The target is nuclear transport factor 2A from land plants (Embryophyta).

Target sequence: MDPDAVAKAFVEHYYSTFDANRPGLVSLYQEGSMLTFEGQKIQGSQNIVAKLTGLPFQQCKHNITTVDCQPSGPAGGMLVFVSGNLQLAGEQHALKFSQMFHLISNQGNYYVFNDIFRLNYA

Starting nanobody, numbered sequentially along the chain: EVQLVESGGGLVQAGGSLRLSCAASGFTLSDYDMGWYRQAPGKQRVVVASILRGDMKFYPDSVKGRFTISRDNAKNTVYLQMNSLKPEDTAVYYCAKLDGGDRGKLHWGQGTQVTVSS

Co-folded model of the target and the binder:
């Protein structure tokens, strides 16, 4: 299994789902999952997706610049770090962002255990 | 040219099992992410399983441990094994091709009805 290929496939799926069908993200999280969104901590798949669907991002497009990944230990987990630009409908300038995903794997079944999103103003 | 045909639905008693199939044509299954969605009466269509390239699988809490998505690339077919079925699993089940290149561009099958009686 190529970790870089796995990370790329996940990232493409995550942001295409975010941009096109945000409620579909619920399958990627579990009740034990945590999102930190611009410093706000949110726990649980339903709460996380409610936060994301409630954002003032009527239409948006994530354009990915970099994807890095590392194993998160011997058990097959992965850390995925993403940087890119977020284009919001009606805005002239894209916002720079970074996001970290901690994927947990059990026999090919994955979920996002930790998720940290940050807009990069500086 | 993309076609997805679901089959295997039916009436089943609570606690029982069903295996759904999705025959795909017009594309190479292994090149795309695939998913199963369901729509209960009066509700929105929601995801119950995803299988990505590289065979990564994702499930919401509501079906984790009971549902298993798989695919057979040689047969161009996606499966959903549903075990320990509950009345709340009653819905029309749809196979979906998840096209990550275009926003909002999902390809759906016609759906197959699953009814779980108590």
């Amino acid at each position: 299994m190529d970790p870089d290929a796995v990370a790329k496939a996940f990232v493409e799926h995550y942001y295409s789902t975010f941009d096109a069908n945000r409620p579909g993200l619920v399958s990627l999280y579990q009740e034990g999952s945590m999102l930190t969104f611009e410093g706000q901590k949110i726990q649980g798949s339903q709460n996380i997706v409610a936060k994301l669907t409630g954002l003032p991002f009527q239409q948006c497009k994530h354009n990915i610049t970099t994807v890095d990944c590392q194993p998160s230990g011997p058990a097959g987990g992965m850390l995925v770090f993403v940087s890119g630009n977020l284009q919001l409908a009606g805005e002239q300038h894209a916002l720079k962002f970074s996001q970290m995903f901690h994927l947990i794997s059990n026999q090919g079944n994955y979920y996002v255990f930790n998720d940290i999103f940050r807009l990069n103003y500086a | 040219e993309v076609q997805l045909v679901e089959s295997g639905g039916g009436l089943v008693q609570a606690g029982g099992s069903l295996r759904l199939s999705c025959a795909a044509s017009g594309f190479t299954l292994s090149d795309y992410d695939m998913g199963w969605y369901r729509q209960a009466p009066g509700k929105q269509r929601v995801v119950v399983a995803s299988i990505l390239r590289g065979d990564m699988k994702f499930y919401p809490d509501s079906v984790k441990g009971r549902f298993t998505i798989s695919r057979d690339n040689a047969k161009n077919t996606v499966y959903l094994q549903m075990n320990s079925l509950k009345p709340e699993d009653t819905a029309v089940y749809y196979c979906a091709k998840l096209d990550g290149g275009d926003r909002g561009k999902l390809h759906w099958g016609q759906g197959t009805q699953v009814t779980v009686s108590s």

All structures and binding effects described here were computed, and none was measured.

Predicted affinity fell sharply after F58H, compared with the starting design. Phe58, in the binder's CDR2, had rested against the target's Phe10, Leu28, Tyr110 and Tyr111, whereas the histidine variant could not be placed reliably on the target. Histidine is smaller and more polar, so it probably suited this hydrophobic cluster poorly. The edit was dropped.

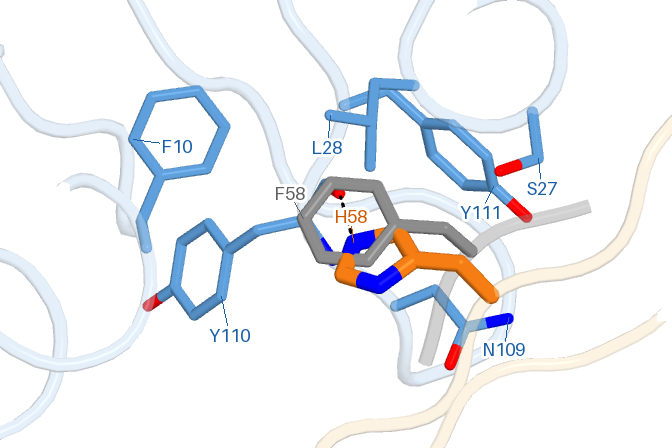
F58H, with the old side chain in gray, the new one in orange and target residues, including Phe10, Leu28, Tyr110 and Tyr111, in blue. Only one of the repeated predictions is pictured each time, with dashes for its possible hydrogen bonds; some don't hold up in repeat predictions, and the text doesn't count them.

Set against the starting design, the L52N variant was about equal in predicted binding. Leu52 in CDR2 had leaned on the target's His13. Asn52 kept that contact and also met the target's Ala9, hydrogen bonding to its backbone, while the binder's Asp33 and Ser50 gained hydrogen bonds to His13. However, binder Met56 lost target Ala9, and binder Phe58 lost target Tyr111. Gains and losses may have cancelled, and the edit was not kept.

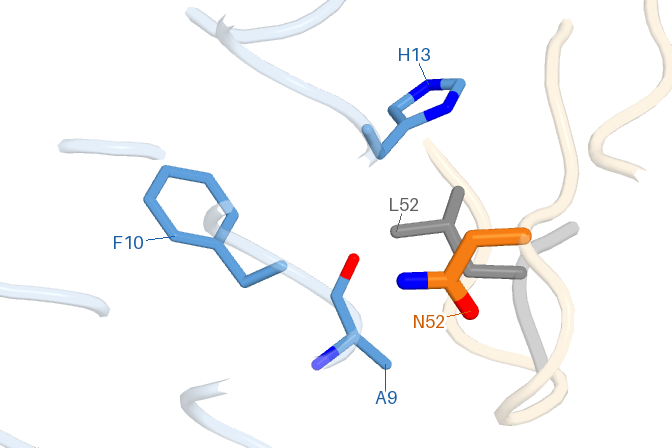
L52N beside the target's Ala9, Phe10 and His13.

D102E+K105P left the binder's predicted potency about where it had started. Neither CDR3 position made a lasting contact with the target before or after, which may explain why a longer acid and a rigid proline were tolerated together. The starting design stayed in place.

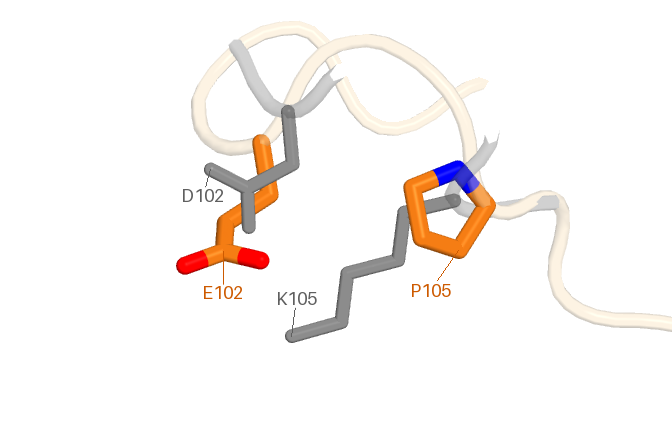
D102E+K105P, with no target residue near enough to be drawn.

In the modelled complex, the L52T+G100S variant bound more favorably than the starting design. Thr52 in CDR2 lay against the target's His13, as leucine had. The binder's Asp33 and Ser50 both gained hydrogen bonds to that histidine, whose ring can donate and accept them, and Asp33 also packed against it. In CDR3, Gly100 had grazed the target's Ser16, while Ser100 had no steady partner. The added bonds may have helped, though they had also appeared with L52N without benefit. Neither edit could be credited alone, and both were carried forward.

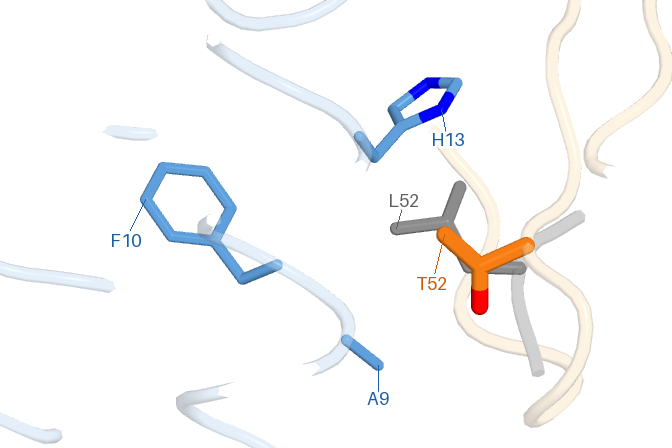
L52T beside the target's Ala9, Phe10 and His13.

The S50A variant showed far poorer predicted binding than the best design so far. Alanine removed the hydroxyl through which Ser50 in CDR2 had bonded to the target's His13, and no dependable binding arrangement emerged. The starting design had managed without that bond, so its loss was probably not the whole explanation; the hydroxyl may also have supported the binder's local structure. Ser50 was retained.

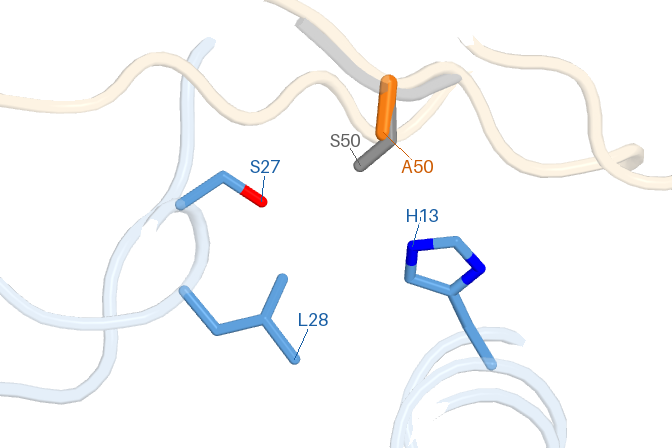
S50A laid onto the earlier design's pose, with the target's His13, Ser27 and Leu28.

Computed binding strength for the D55G+R103K variant seemed level with the best design so far. Position 55 in CDR2 only brushed the target's Gly108, as either aspartate or glycine. Arg103 in CDR3 had made glancing contacts with the target's Ser16, Asp19, Ala20 and Lys61, and Lys103 held none steadily. Elsewhere, binder Pro60 reached target Val26 and the backbone of binder Gly101 bonded to target Lys61, while binder Phe58 lost target Tyr111. Both edited sites appeared peripheral, and neither edit was kept.

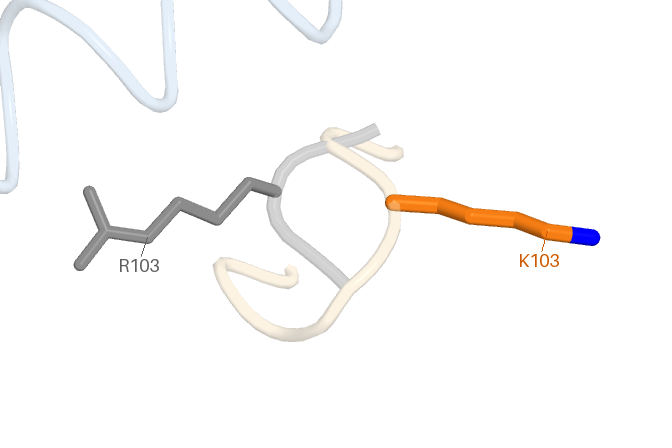
R103K, with the old binder laid onto the new pose and no target residue close enough to be drawn.

Following F58S, predicted affinity dropped far below that of the best design so far. The binder's Phe58 had been nestled among the target's Phe10, His13, Ser27, Leu28, Tyr110 and Tyr111. With serine, the binder's placement became uncertain. A small polar side chain presumably could not cover the surface that the ring had buried, and the edit was discarded.

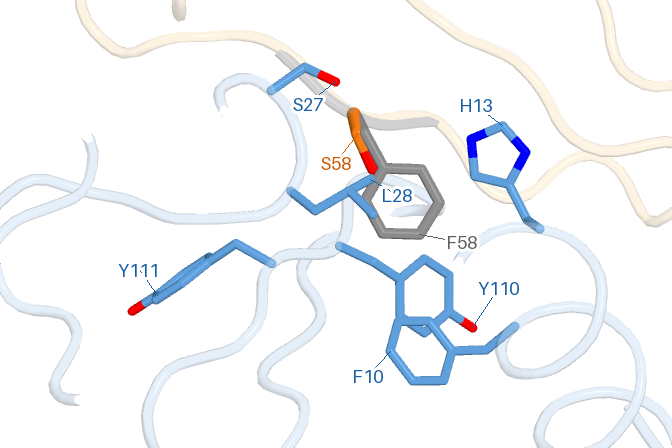
F58S laid onto the earlier design's pose, with target residues including Phe10, Leu28, Tyr110 and Tyr111.

Compared with the best design so far, the L106E variant was predicted to be the inferior binder. Leu106 in CDR3 had packed against the target's Asn21, which glutamate hardly reached, and the binder's Leu98 also lost its contact with the target's Ser16. A charged side chain that favors water may have loosened this stretch of CDR3 from the target. Leu106 stayed.

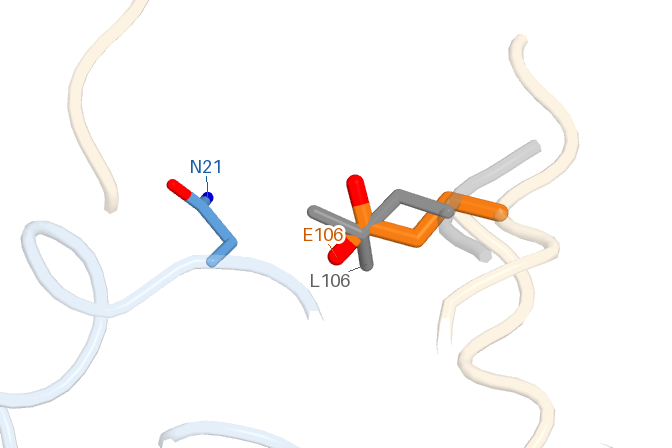
L106E beside the target's Asn21.

G54Y rendered the binder more potent in the predictions than the best design so far. Gly54 in CDR2, lacking a side chain, had only skimmed the target's Met1. Tyr54 settled against both Met1 and Ala9, the latter in a helix near the target's N terminus. The ring probably helped by covering nonpolar surface that glycine had left open. The edit was carried forward with L52T+G100S.

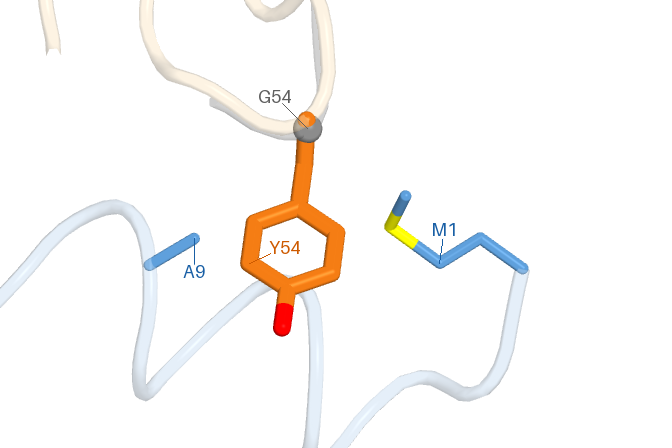
G54Y beside the target's Met1 and Ala9.

In the computed complex, the K57L+G101W variant bound less favorably than the best design so far. Position 57 in CDR2 kept its backbone hydrogen bonds to the backbone of the target's Gly108 and Tyr110, and leucine added packing against Gly108. In CDR3, Gly101 had lightly touched the target's Lys61, while Trp101 found no stable partner. These contacts did not explain the decline or show which edit caused it. Both were dropped.

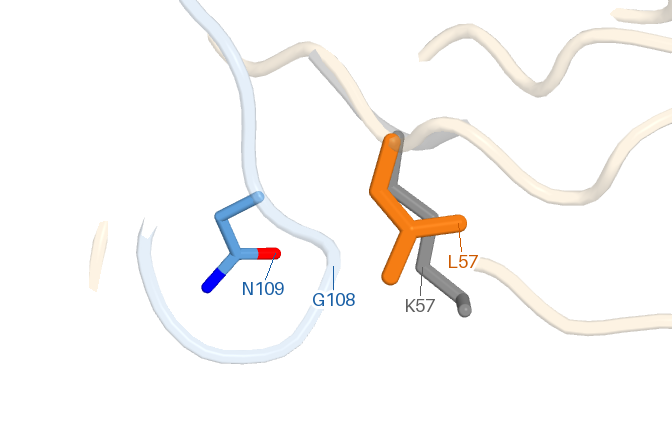
K57L beside the target's Gly108 and Asn109.

The L98N+R103K variant showed poorer predicted binding than the best design so far. In CDR3, Leu98 had packed against the target's Ser16, and Asn98 hydrogen bonded to it instead. Binder position 103 remained marginal, and binder Asp61 gained a hydrogen bond to target Ser45. Since R103K had been tolerated in an earlier pair, L98N was the likelier cause, although it was not isolated. A new hydrogen bond must replace bonds to water and may not repay lost packing. Neither edit was kept.

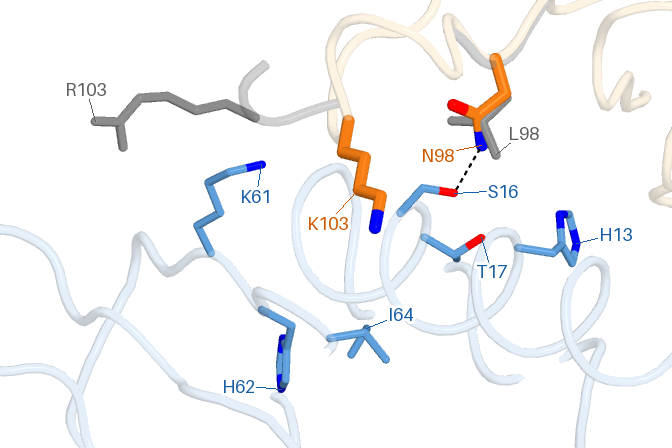
L98N+R103K, with the old binder laid onto the new pose and target residues including His13, Ser16, Thr17 and Lys61.

Modelled binding strength for the F58Y variant seemed far lower than for the best design so far. Binder Phe58 had sat in the cluster around the target's Phe10, Leu28, Tyr110 and Tyr111, but the variant gave no trustworthy complex. Tyrosine adds only a hydroxyl, suggesting that the site tolerated little extra length or polarity. The edit was rejected.

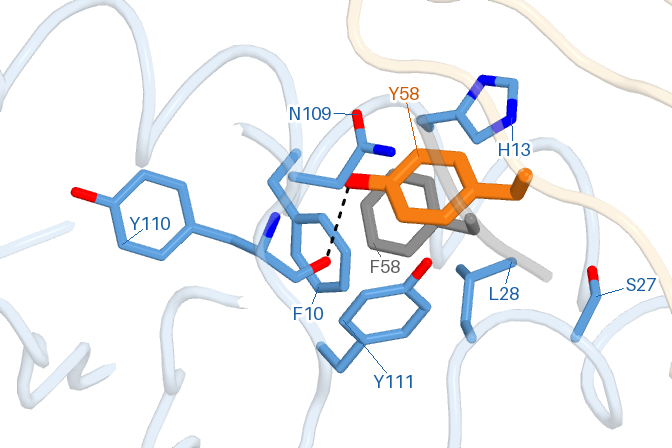
F58Y among target residues including Phe10, His13, Leu28, Tyr110 and Tyr111.

Predicted affinity decreased greatly after R53N+F58I, with the best design so far as reference. In CDR2, Arg53 had formed a salt bridge with the target's Glu12, and Phe58 had filled the target's hydrophobic cluster. The variant had no well-defined position on the target. Asparagine lacks arginine's charge, and isoleucine, though hydrophobic, lacks a flat ring, so either edit or both could have been responsible. Neither was retained.

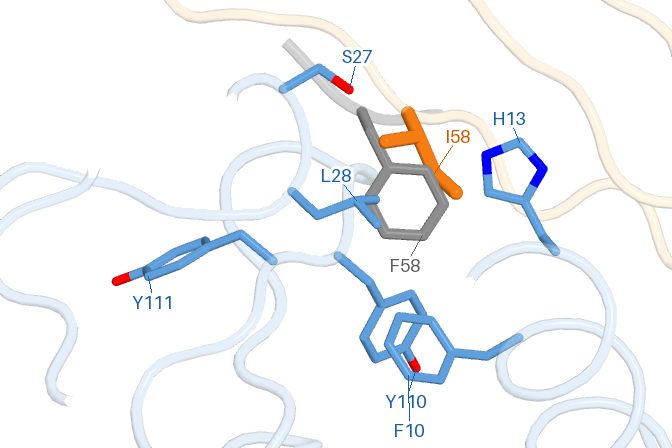
F58I among target residues including Phe10, Leu28, Tyr110 and Tyr111.

Set against the best design so far, the T52L variant was superior in predicted binding. This restored the original CDR2 leucine, which contacted the target's His13 as threonine had. Binder Arg53 now packed against target Ala9, and binder Tyr54 extended to target Ala5 and Val6. Meanwhile, hydrogen bonds from binder Tyr37 to target Asn21 and from binder Ser50 to target His13 disappeared, as did the contact of binder Phe58 with that histidine. Leucine may have seated the loop better along the helix now that Tyr54 was present, which illustrates why an edit accepted in a pair is worth retesting alone. The reversion was kept, leaving G54Y+G100S.

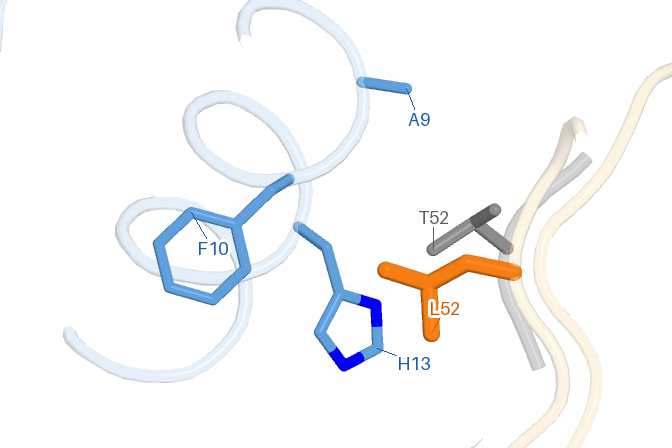
T52L beside the target's Ala9, Phe10 and His13.

R53K+F58Y rendered the binder far less potent, by prediction, than the best design so far. In CDR2, Lys53 kept the positive charge but lost the salt bridge, scarcely reaching the target's Glu12 and Ala9. Tyr58 packed against the target's Phe10, Leu28 and Tyr111, but traded packing against Tyr110 for a hydrogen bond to its backbone. Binder Met56 lost target Phe10 and Tyr110, and binder Val47 lost target Ser27. New contacts from the binder's Lys57, Leu98 and Leu106 evidently did not compensate. F58Y had been very damaging alone, so the cost of R53K remained unclear. Both edits were dropped.

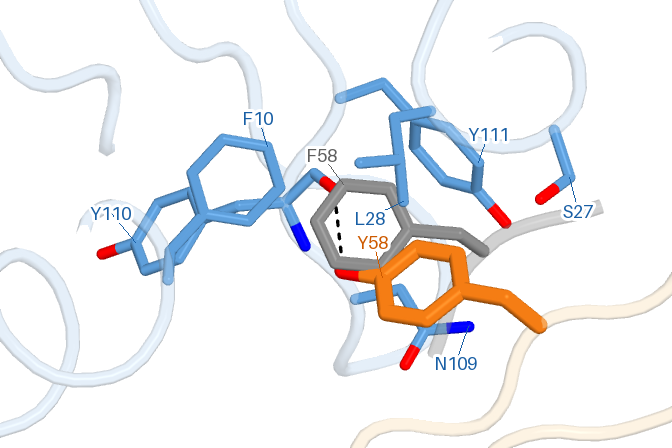
F58Y with target residues including Phe10, Leu28, Asn109, Tyr110 and Tyr111.

In the modelled complex, the S100P variant bound about as favorably as the best design so far. Ser100 in CDR3 had by now formed a hydrogen bond with the target's Ser16, whereas proline rested against the target's Glu12. Either the new packing offset the lost bond or neither contributed much. Ser100 stayed.

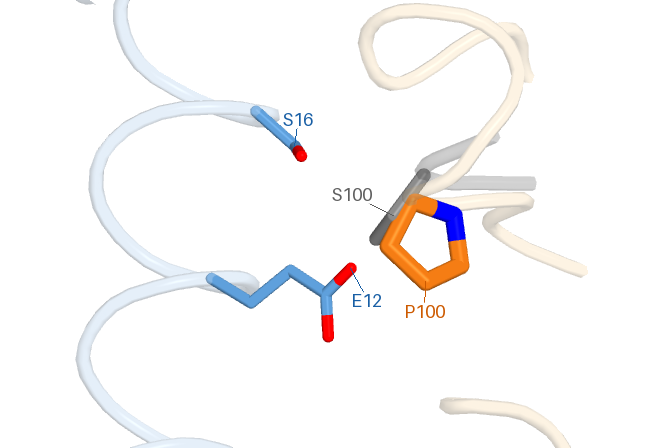
S100P beside the target's Glu12 and Ser16.

The R53Y variant showed much poorer predicted binding than the best design so far. Arg53 in CDR2 had paired with the target's Glu12 and lain against its Ala9. Tyrosine lost the salt bridge and only grazed Ala9, and binder Ser100 lost its bond to target Ser16. This single edit suggested that the site needed a long, positively charged side chain, and it was not kept.

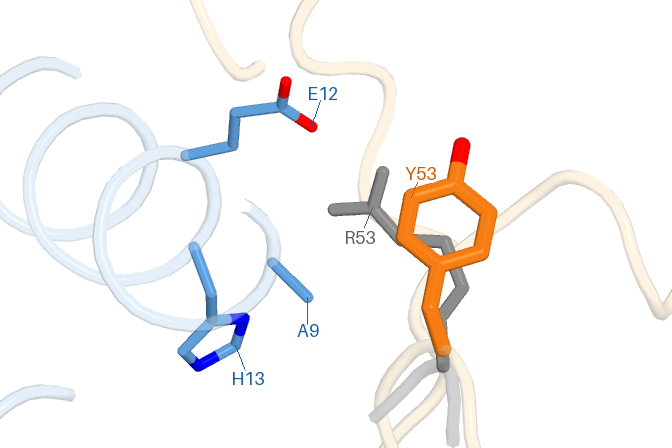
R53Y beside the target's Ala9, Glu12 and His13.

The best design overall carried G54Y+G100S and was predicted to bind far better than the starting nanobody, with a confidently modelled interface.

Final sequence: EVQLVESGGGLVQAGGSLRLSCAASGFTLSDYDMGWYRQAPGKQRVVVASILRYDMKFYPDSVKGRFTISRDNAKNTVYLQMNSLKPEDTAVYYCAKLDSGDRGKLHWGQGTQVTVSS

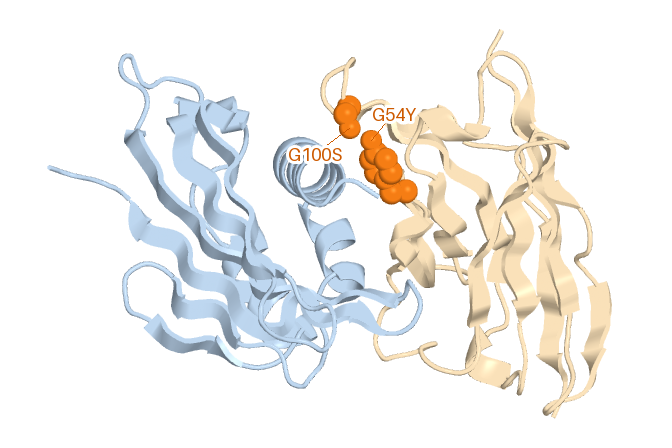
The whole final complex, with the target in pale blue, the binder in pale orange and the side chains changed by G54Y+G100S as orange spheres.

The predictions favored a binder that held this target mainly through CDR2. Binder position 58 needed phenylalanine against the target's Phe10, Leu28, Tyr110 and Tyr111, with binder Met56 packed alongside and the backbone of binder Lys57 bonded to target Gly108 and Tyr110. Binder position 53 did best as arginine, paired with target Glu12. Tyrosine at binder position 54 covered the target's Met1, Ala5, Val6 and Ala9, and in its presence leucine was preferred to threonine at binder position 52, against target His13.

Around this core, the predictions favored keeping the binder's Ser50 and the hydrophobic packing of its Leu106 and probably Leu98. Binder position 100 accepted serine or proline, and the edits tried at 55, 102, 103 and 105 made little difference when paired among themselves. The changes to avoid were smaller or more polar replacements for Phe58, even tyrosine, along with removing the charge of Arg53 or the hydroxyl of Ser50 and putting polar side chains in place of the two CDR3 leucines.